The target is a DUF3224 domain-containing protein from Chloroflexota, or possibly one domain of it. Its site is a patch of strands and adjoining loops, rich in small polar residues and glutamates. The binder is a nanobody.

Target sequence: MTQVFYSMLFTGKLASVEGVDNQRNGKLAAQSSRITSVAGPGGIRGSIEPIEGEETVFESLITMTERGIFQEHGSIAFGSNGNTLTFTTLGAGHIGPSAESGVNQGAVIFRVEGGEGQFEGATGLITSNFTTTRAGDVVDHQFGVIYTG

Starting nanobody: QVQLQESGGGTVQPGGSLKLSCSAAPEVTKPGYIIGWFRQAPGQEREFVAGITWSGGKTYYADSVKGRFTISRDNAMNAVYLQMNSVKAEDTAVYYCAAGFMTREPDDPSRYQYWGQGTQVTVSS

Here is the predicted structure of the unmutated complex.
Amino acid sequence: MTQVFYSMLFTGKLASVEGVDNQRNGKLAAQSSRITSVAGPGGIRGSIEPIEGEETVFESLITMTERGIFQEHGSIAFGSNGNTLTFTTLGAGHIGPSAESGVNQGAVIFRVEGGEGQFEGATGLITSNFTTTRAGDVVDHQFGVIYTG
Amino acid sequence: QVQLQESGGGTVQPGGSLKLSCSAAPEVTKPGYIIGWFRQAPGQEREFVAGITWSGGKTYYADSVKGRFTISRDNAMNAVYLQMNSVKAEDTAVYYCAAGFMTREPDDPSRYQYWGQGTQVTVSS
């Protein structure tokens, strides 16, 4: 039993699903990066710096089940060598207005359903804290704690 | 646009063999995806037949076809095949190729986002 964790910033787009008003496709990517939080005289400062590494690709299908409430399932491929997990929603996801005009905010917990490569037989949880714009731009801060083999 | 196209349907005698092909778009022939075959006879619900994960090649079969049908894939051709042996009258149906994210419930059609047009298989004596 091995614990694997990650913290990643995904960005990308939501797109409409033709003929299905309550569904969206998500396609996001994250660069390998150094993410830090530093407390100092002015308070908290966060930073994200790209580093050498492979890209991570997130793909999903999102279904709005009620106003501001959704289900999501999909996959995350870490790099290009088939190290992929798949997930569903634990409970429900939530999205609504943010303090910024034209920007919605939300959160969802993903339950890891399994995977291939590094993630064969994987379990765990991923938390997503995200924003979306009217144009379909997504910024998604994810943290995962995953148990493998 | 993600496209799946079936071919190879036709008429076959009971006890015979038939091979179905599914040409699948690059968007679903990659890690994280499962490609499957479903079938639907007139007046019946769509039924899972078989599935294969693209990258790992893990296979799943409905009990009704286990031992008679074999699913496989060809990475170079972006294709998935269903080899149907020892066919029976109850195998008569329209066969659909479908793709979705890998899942613990490969027999649930709601887990598959993309569907082909279907190809008719008729088993007749």

Numbering runs sequentially along each chain, not by an antibody scheme. Every structure and binding effect here is a computational prediction, with no experimental measurement behind it. The starting nanobody is the first working design.

## Variant 1

In S55R + F101L, the binder's Ser55 (CDR2) only grazes target Gly82 and Glu116, while Phe101 (CDR3) lies against target Glu59, Ser60, His73, Gly74 and Ser75. The pair is predicted to diminish binding sharply. No reliable pose emerges. Leucine may cover this patch less well than a flat ring, but either edit could be responsible.

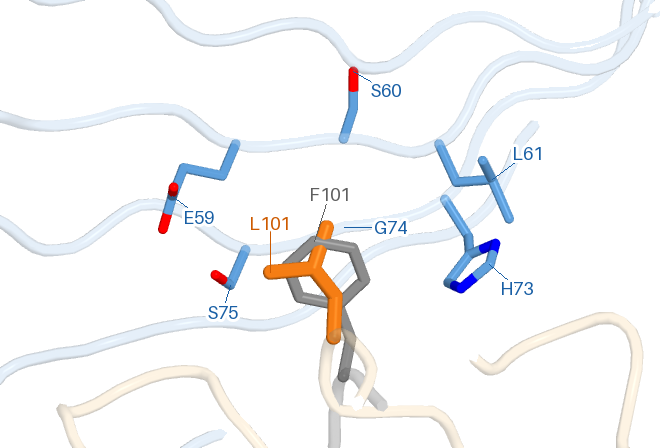
F101L beside target Glu59, His73 and Ser75, with the old side chain gray, the new one orange and the target's residues blue. The close-ups each come from a single predicted structure, whose polar contacts are dashed; some don't hold up in repeat predictions, and the text doesn't count them.

## Variant 2

Next comes T53V + M102R + T103S + S110E. Thr53 (CDR2) hydrogen-bonds to target Glu116. In CDR3, Met102 rests on target Thr86, Gly115 and Glu116, its backbone bonding to Thr86; Thr103 bonds to target Glu113, and Ser110 has no steady contact. The combination is predicted to be severely damaging. The complex is too uncertain to show which edit matters.

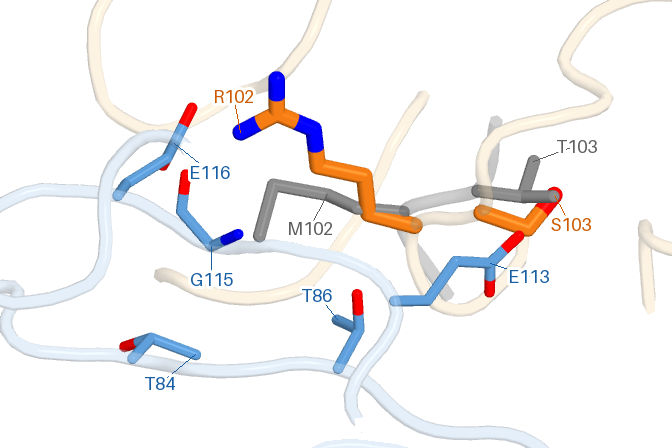
M102R and T103S near target Thr86, Glu113 and Glu116, laid onto the earlier design's pose.

## Variant 3

S55D + F101Y alters the lightly touching serine and the ring over target His73. These edits are predicted to diminish binding greatly, and leave no dependable pose. Aspartate might be repelled by target Glu116, or tyrosine's hydroxyl might crowd the strands.

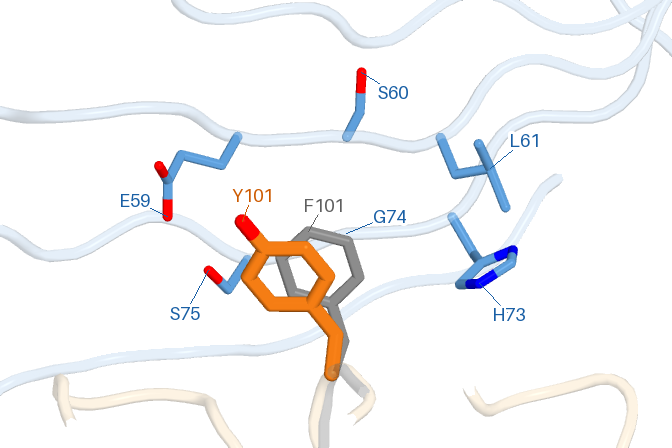
F101Y over target Glu59, His73 and Ser75, laid onto the earlier design's pose.

## Variant 4

Y33D + F101Y pairs the same ring edit with replacement of Tyr33 (CDR1), which hydrogen-bonds to target Glu59. The variant is predicted to be highly damaging. Its placement is unresolved, though a carboxylate facing Glu59 is a plausible liability.

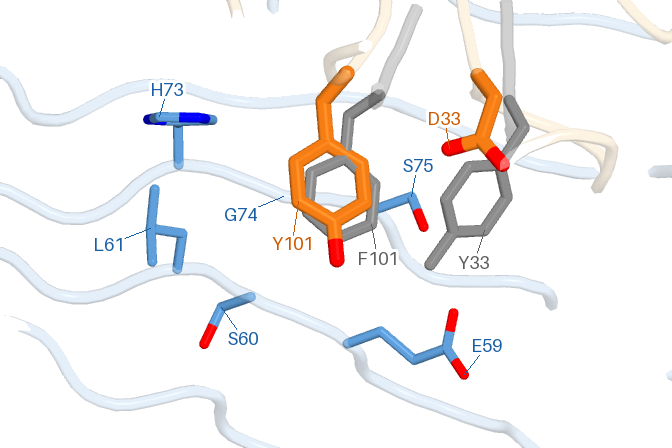
F101Y and Y33D near target Glu59, Ser60 and His73.

## Variant 5

R104D reverses a charge in CDR3, where Arg104 lies against target Glu113 and makes backbone hydrogen bonds with it. This edit is predicted to boost binding, and it joins the working design.

Asp104 forms a salt bridge with target Arg111, which may outweigh the like charge of nearby Glu113. Elsewhere, the backbone of binder Gly32 gains a bond to target Glu116 while Thr53 loses one. A site rich in glutamates can still accommodate an acid.

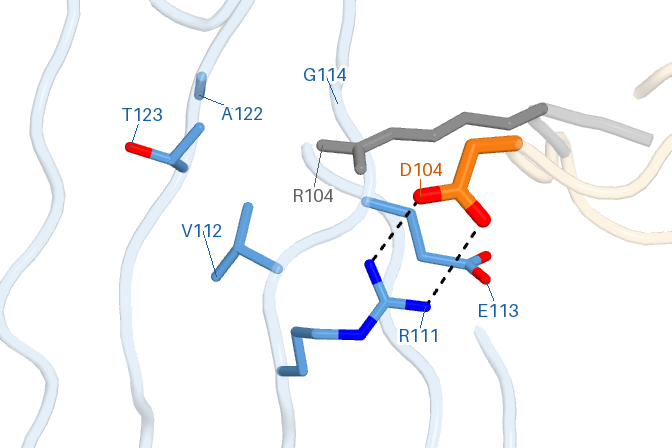
R104D among target Arg111, Val112 and Glu113.

## Variant 6

M102R alone replaces the methionine resting on target Thr86, Gly115 and Glu116. It is predicted to diminish binding steeply. Arginine looks suited to these acidic surroundings, and without a trustworthy pose the result goes unexplained.

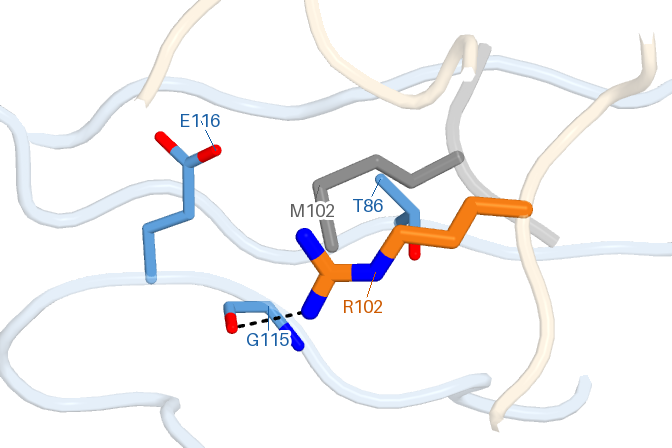
M102R beside target Thr86, Gly115 and Glu116.

## Variant 7

K30E + G32Y + G56N + D104E touches all three CDRs. Lys30 pairs with target Glu59, the backbones of Gly32 and Gly56 bond to target Glu116, and Asp104 pairs with target Arg111. Together the edits are predicted to be very damaging, with no settled pose. Glu30 could repel Glu59, and side chains replacing the glycines could obstruct the backbone's approach.

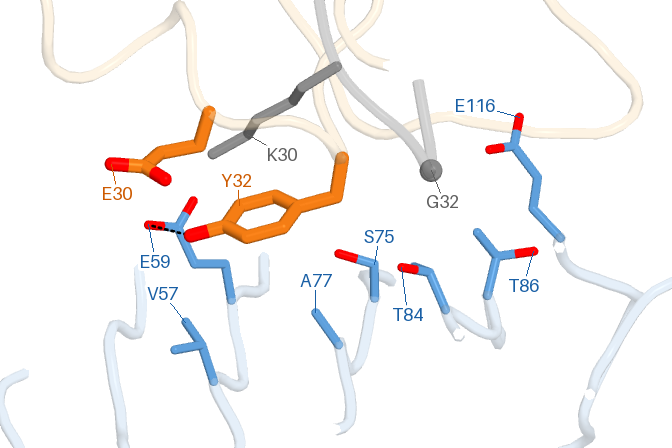
G32Y and K30E near target Glu59, Thr84 and Glu116.

## Variant 8

S55Y puts a large ring in place of a serine that just brushes target Glu116. On this background, it is predicted to diminish binding heavily. No credible pose is available to explain why.

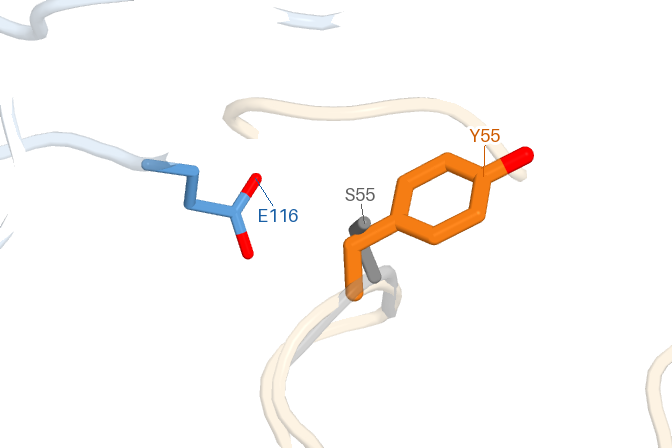
S55Y near target Glu116, laid onto the earlier design's pose.

## Variant 9

S55I gives the same serine, at the edge of target Glu116, a branched hydrophobic replacement. This too is predicted to be strongly damaging, and the binder cannot be placed reliably. A residue with little contact is evidently not always free to change.

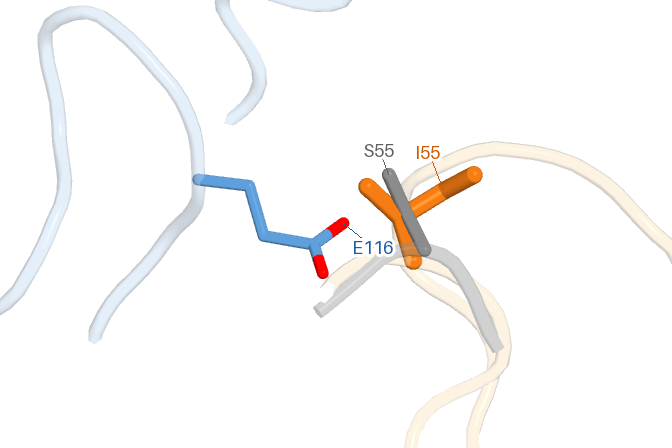
S55I near target Glu116, laid onto the earlier design's pose.

## Variant 10

In P31S + M102R, Pro31 (CDR1) sits against target Gly82, and Met102 covers target Thr86, Gly115 and Glu116. The pair is predicted to be advantageous, and both edits are carried forward.

Ser31 hydrogen-bonds to target Thr84, Glu116 and the Gly82 backbone. Arg102 keeps the backbone bond to Thr86, adds another bond to it, and reaches the backbone of target Glu113. Meanwhile, Asp104 loses its salt bridge and Gly56 its bond. Since M102R alone fares badly, P31S makes the difference here, perhaps by supplying hydrogen bonds that proline cannot. Serine without the arginine is untested.

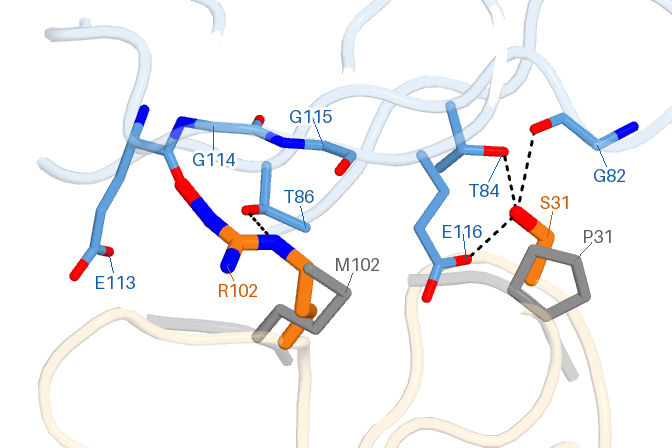
M102R and P31S near target Gly82, Thr84, Thr86 and Glu116.

## Variant 11

V28D + Y33R + R102E + D104R redistributes charge. Val28 (CDR1) has no lasting contact, Tyr33 now only skims target Glu59, Arg102 bonds to target Thr86 and Glu113, and Asp104 lies against Glu113. The set is predicted to diminish binding substantially.

Asp28 and Arg33 add no firm contact. Glu102 retains only the backbone bond to Thr86 and sits near target Glu116, while Arg104 approaches target Arg111. These like-charge pairings probably contribute to the loss.

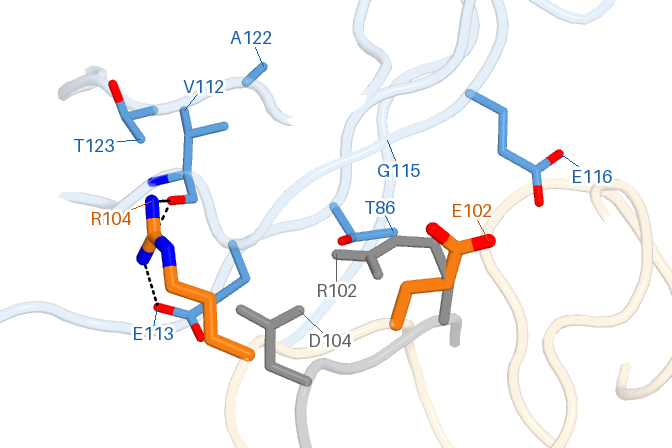
R102E and D104R near target Thr86, Glu113 and Glu116.

## Variant 12

Y33D + R102K + D104S + Y114R replaces two tyrosines in faint contact with target Glu59 and Asn25, respectively, plus the two CDR3 residues bonded to target Glu113. It is predicted to be deeply damaging, and yields no convincing pose. Lysine may not reproduce arginine's hydrogen bonds, but its effect is not isolated.

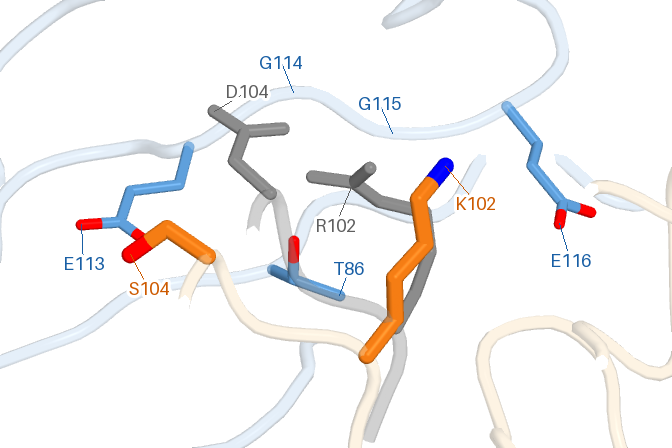
R102K and D104S near target Thr86, Glu113 and Glu116.

## Variant 13

S31I + Y33R + R102L + Q113L changes the bonding residues Ser31 and Arg102, Tyr33 beside target Glu59, and the binder's Gln113 (CDR3), which rests on target Leu61. The edits are predicted to diminish binding drastically. The pose is uncertain, but hydrophobic side chains at 31 and 102 cannot supply the polar bonds they replace.

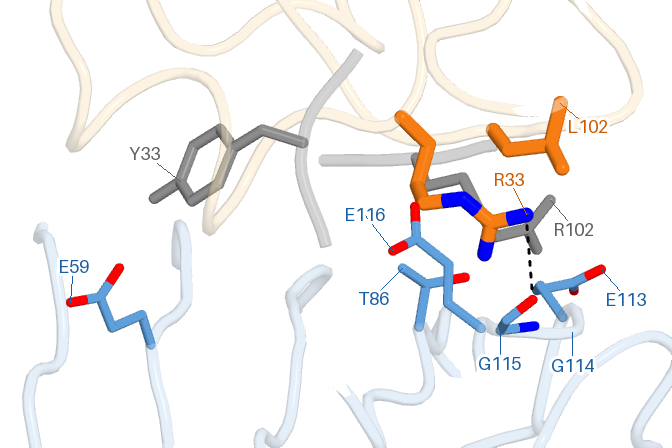
R102L and Y33R near target Glu59, Thr86 and Glu113.

## Variant 14

In V28L + Y33K + W54F + S55Y, Val28 and Trp54 (CDR2) lack steady contacts, while Tyr33 and Ser55 lightly touch target Glu59 and Glu116, respectively. The combination is predicted to boost binding, and all four edits enter the working design.

Lys33 forms a salt bridge with Glu59 as Lys30 gives up its own. Tyr55 lies on target Gly82 and Glu116 and bonds to the backbone of target Asn81, and Gly56 regains its bond to Glu116. Leu28 and Phe54 remain out of steady contact. No single edit can be credited, but the contrast with S55Y alone suggests that this tyrosine depends on its surroundings.

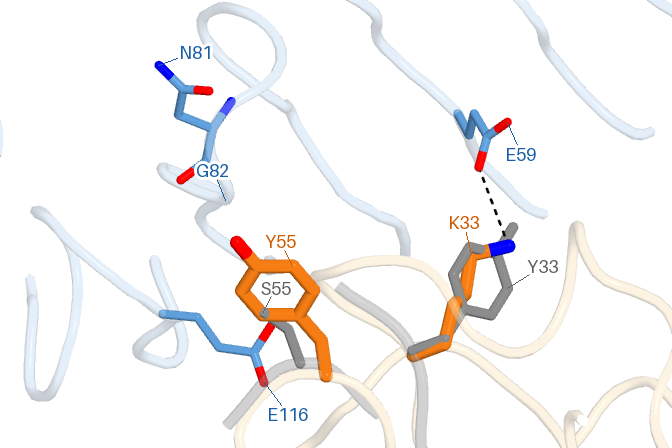
S55Y and Y33K near target Glu59, Asn81, Gly82 and Glu116.

## Variant 15

R102I + D104K + R111F + Q113L rewrites much of CDR3. The binder's Arg102, Asp104 and Arg111 all engage target Glu113, the last through a salt bridge, while its Gln113 bonds to target Asn25 and rests on Leu61. The result is predicted to be severely damaging.

Ile102 keeps the backbone bond to target Thr86 and some packing, but the other three new residues hardly reach the target. Thr103 also loses its bond to Glu113. Dismantling this polar network is the likely cause.

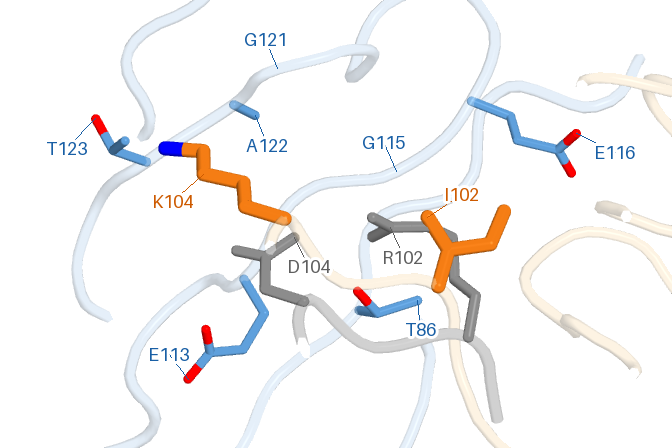
R102I and D104K near target Thr86, Glu113 and Thr123.

## Variant 16

G56V + Q113W replaces the glycine whose backbone bonds to target Glu116 and the glutamine touching target Asn25 and Leu61. This pair is predicted to diminish binding by a wide margin.

Trp113 still lies on Leu61 but makes no bond to Asn25. Val56 has no steady contact, and Tyr55 loses its bond to target Asn81. Extra hydrophobic bulk apparently does not repay the lost hydrogen bonds.

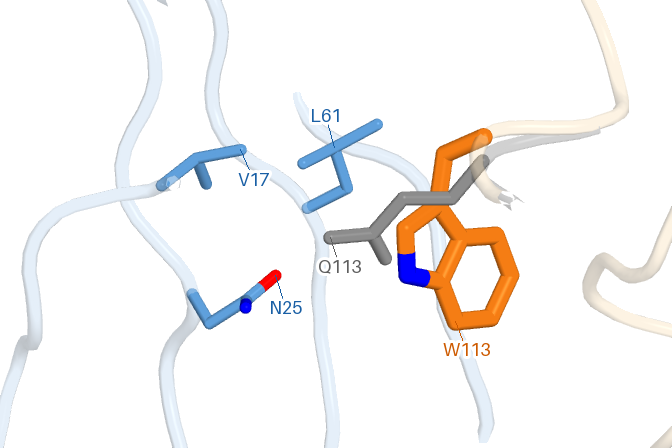
Q113W beside target Val17, Asn25 and Leu61.

## Variant 17

K33R exchanges the lysine paired with target Glu59 for another basic residue. The edit is predicted to be tolerated, leaving binding essentially unchanged, and the working design keeps lysine. Arg33 preserves the salt bridge, and Lys30 also pairs with Glu59 again. Here, positive charge seems to matter more than side-chain shape.

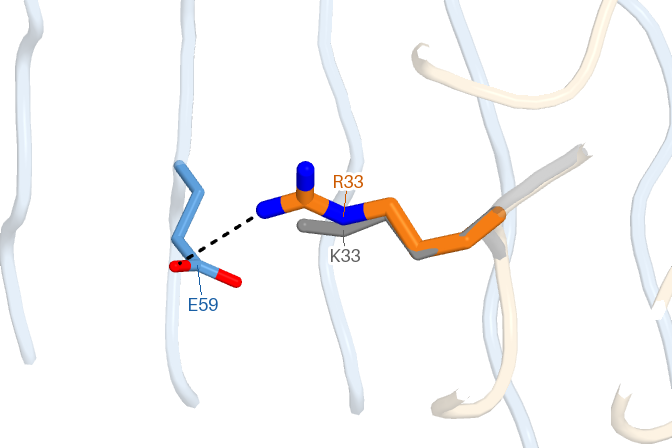
K33R beside target Glu59.

## What the target wants

The best design is variant 14, carrying V28L + P31S + Y33K + W54F + S55Y + M102R + R104D. It is predicted to bind far better than the start, and its interface is modelled with confidence.

Final nanobody: QVQLQESGGGTVQPGGSLKLSCSAAPELTKSGKIIGWFRQAPGQEREFVAGITFYGGKTYYADSVKGRFTISRDNAMNAVYLQMNSVKAEDTAVYYCAAGFRTDEPDDPSRYQYWGQGTQVTVSS

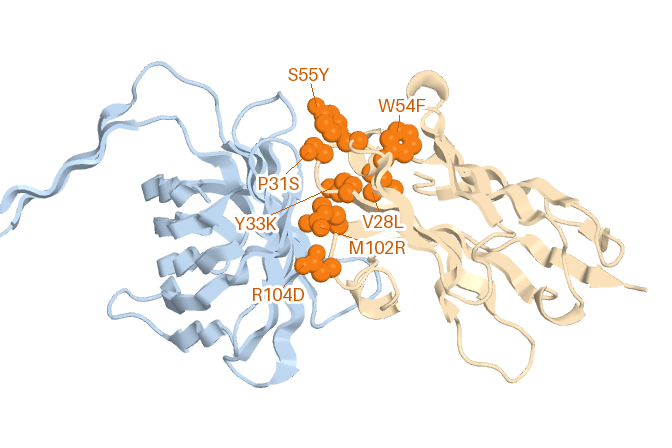
The final complex, with the target pale blue, the binder pale orange and side chains that differ from the start as orange spheres.

In CDR3, the predictions favor Phe101 over the target strands around His73, and a polar network around target Thr86 and Glu113 built from binder Arg102, Thr103, Asp104 and Arg111. The binder's Gln113 adds a hydrogen bond to target Asn25 and contact with Leu61.

In CDR1 and CDR2, they favor lysine or arginine at 33 opposite target Glu59, a small hydrogen-bonding serine at 31, and glycines at 32 and 56 whose backbones reach target Glu116. Tyr55 and Arg102 are favored only in context, since each is predicted to be damaging when introduced alone.

The predictions discourage acids facing target Glu59 or Glu116, hydrophobic replacements for the polar contacts, and changes to Phe101 or the two glycines. These warnings come mostly from combined edits, so they apply more firmly to the overall pattern than to any single residue.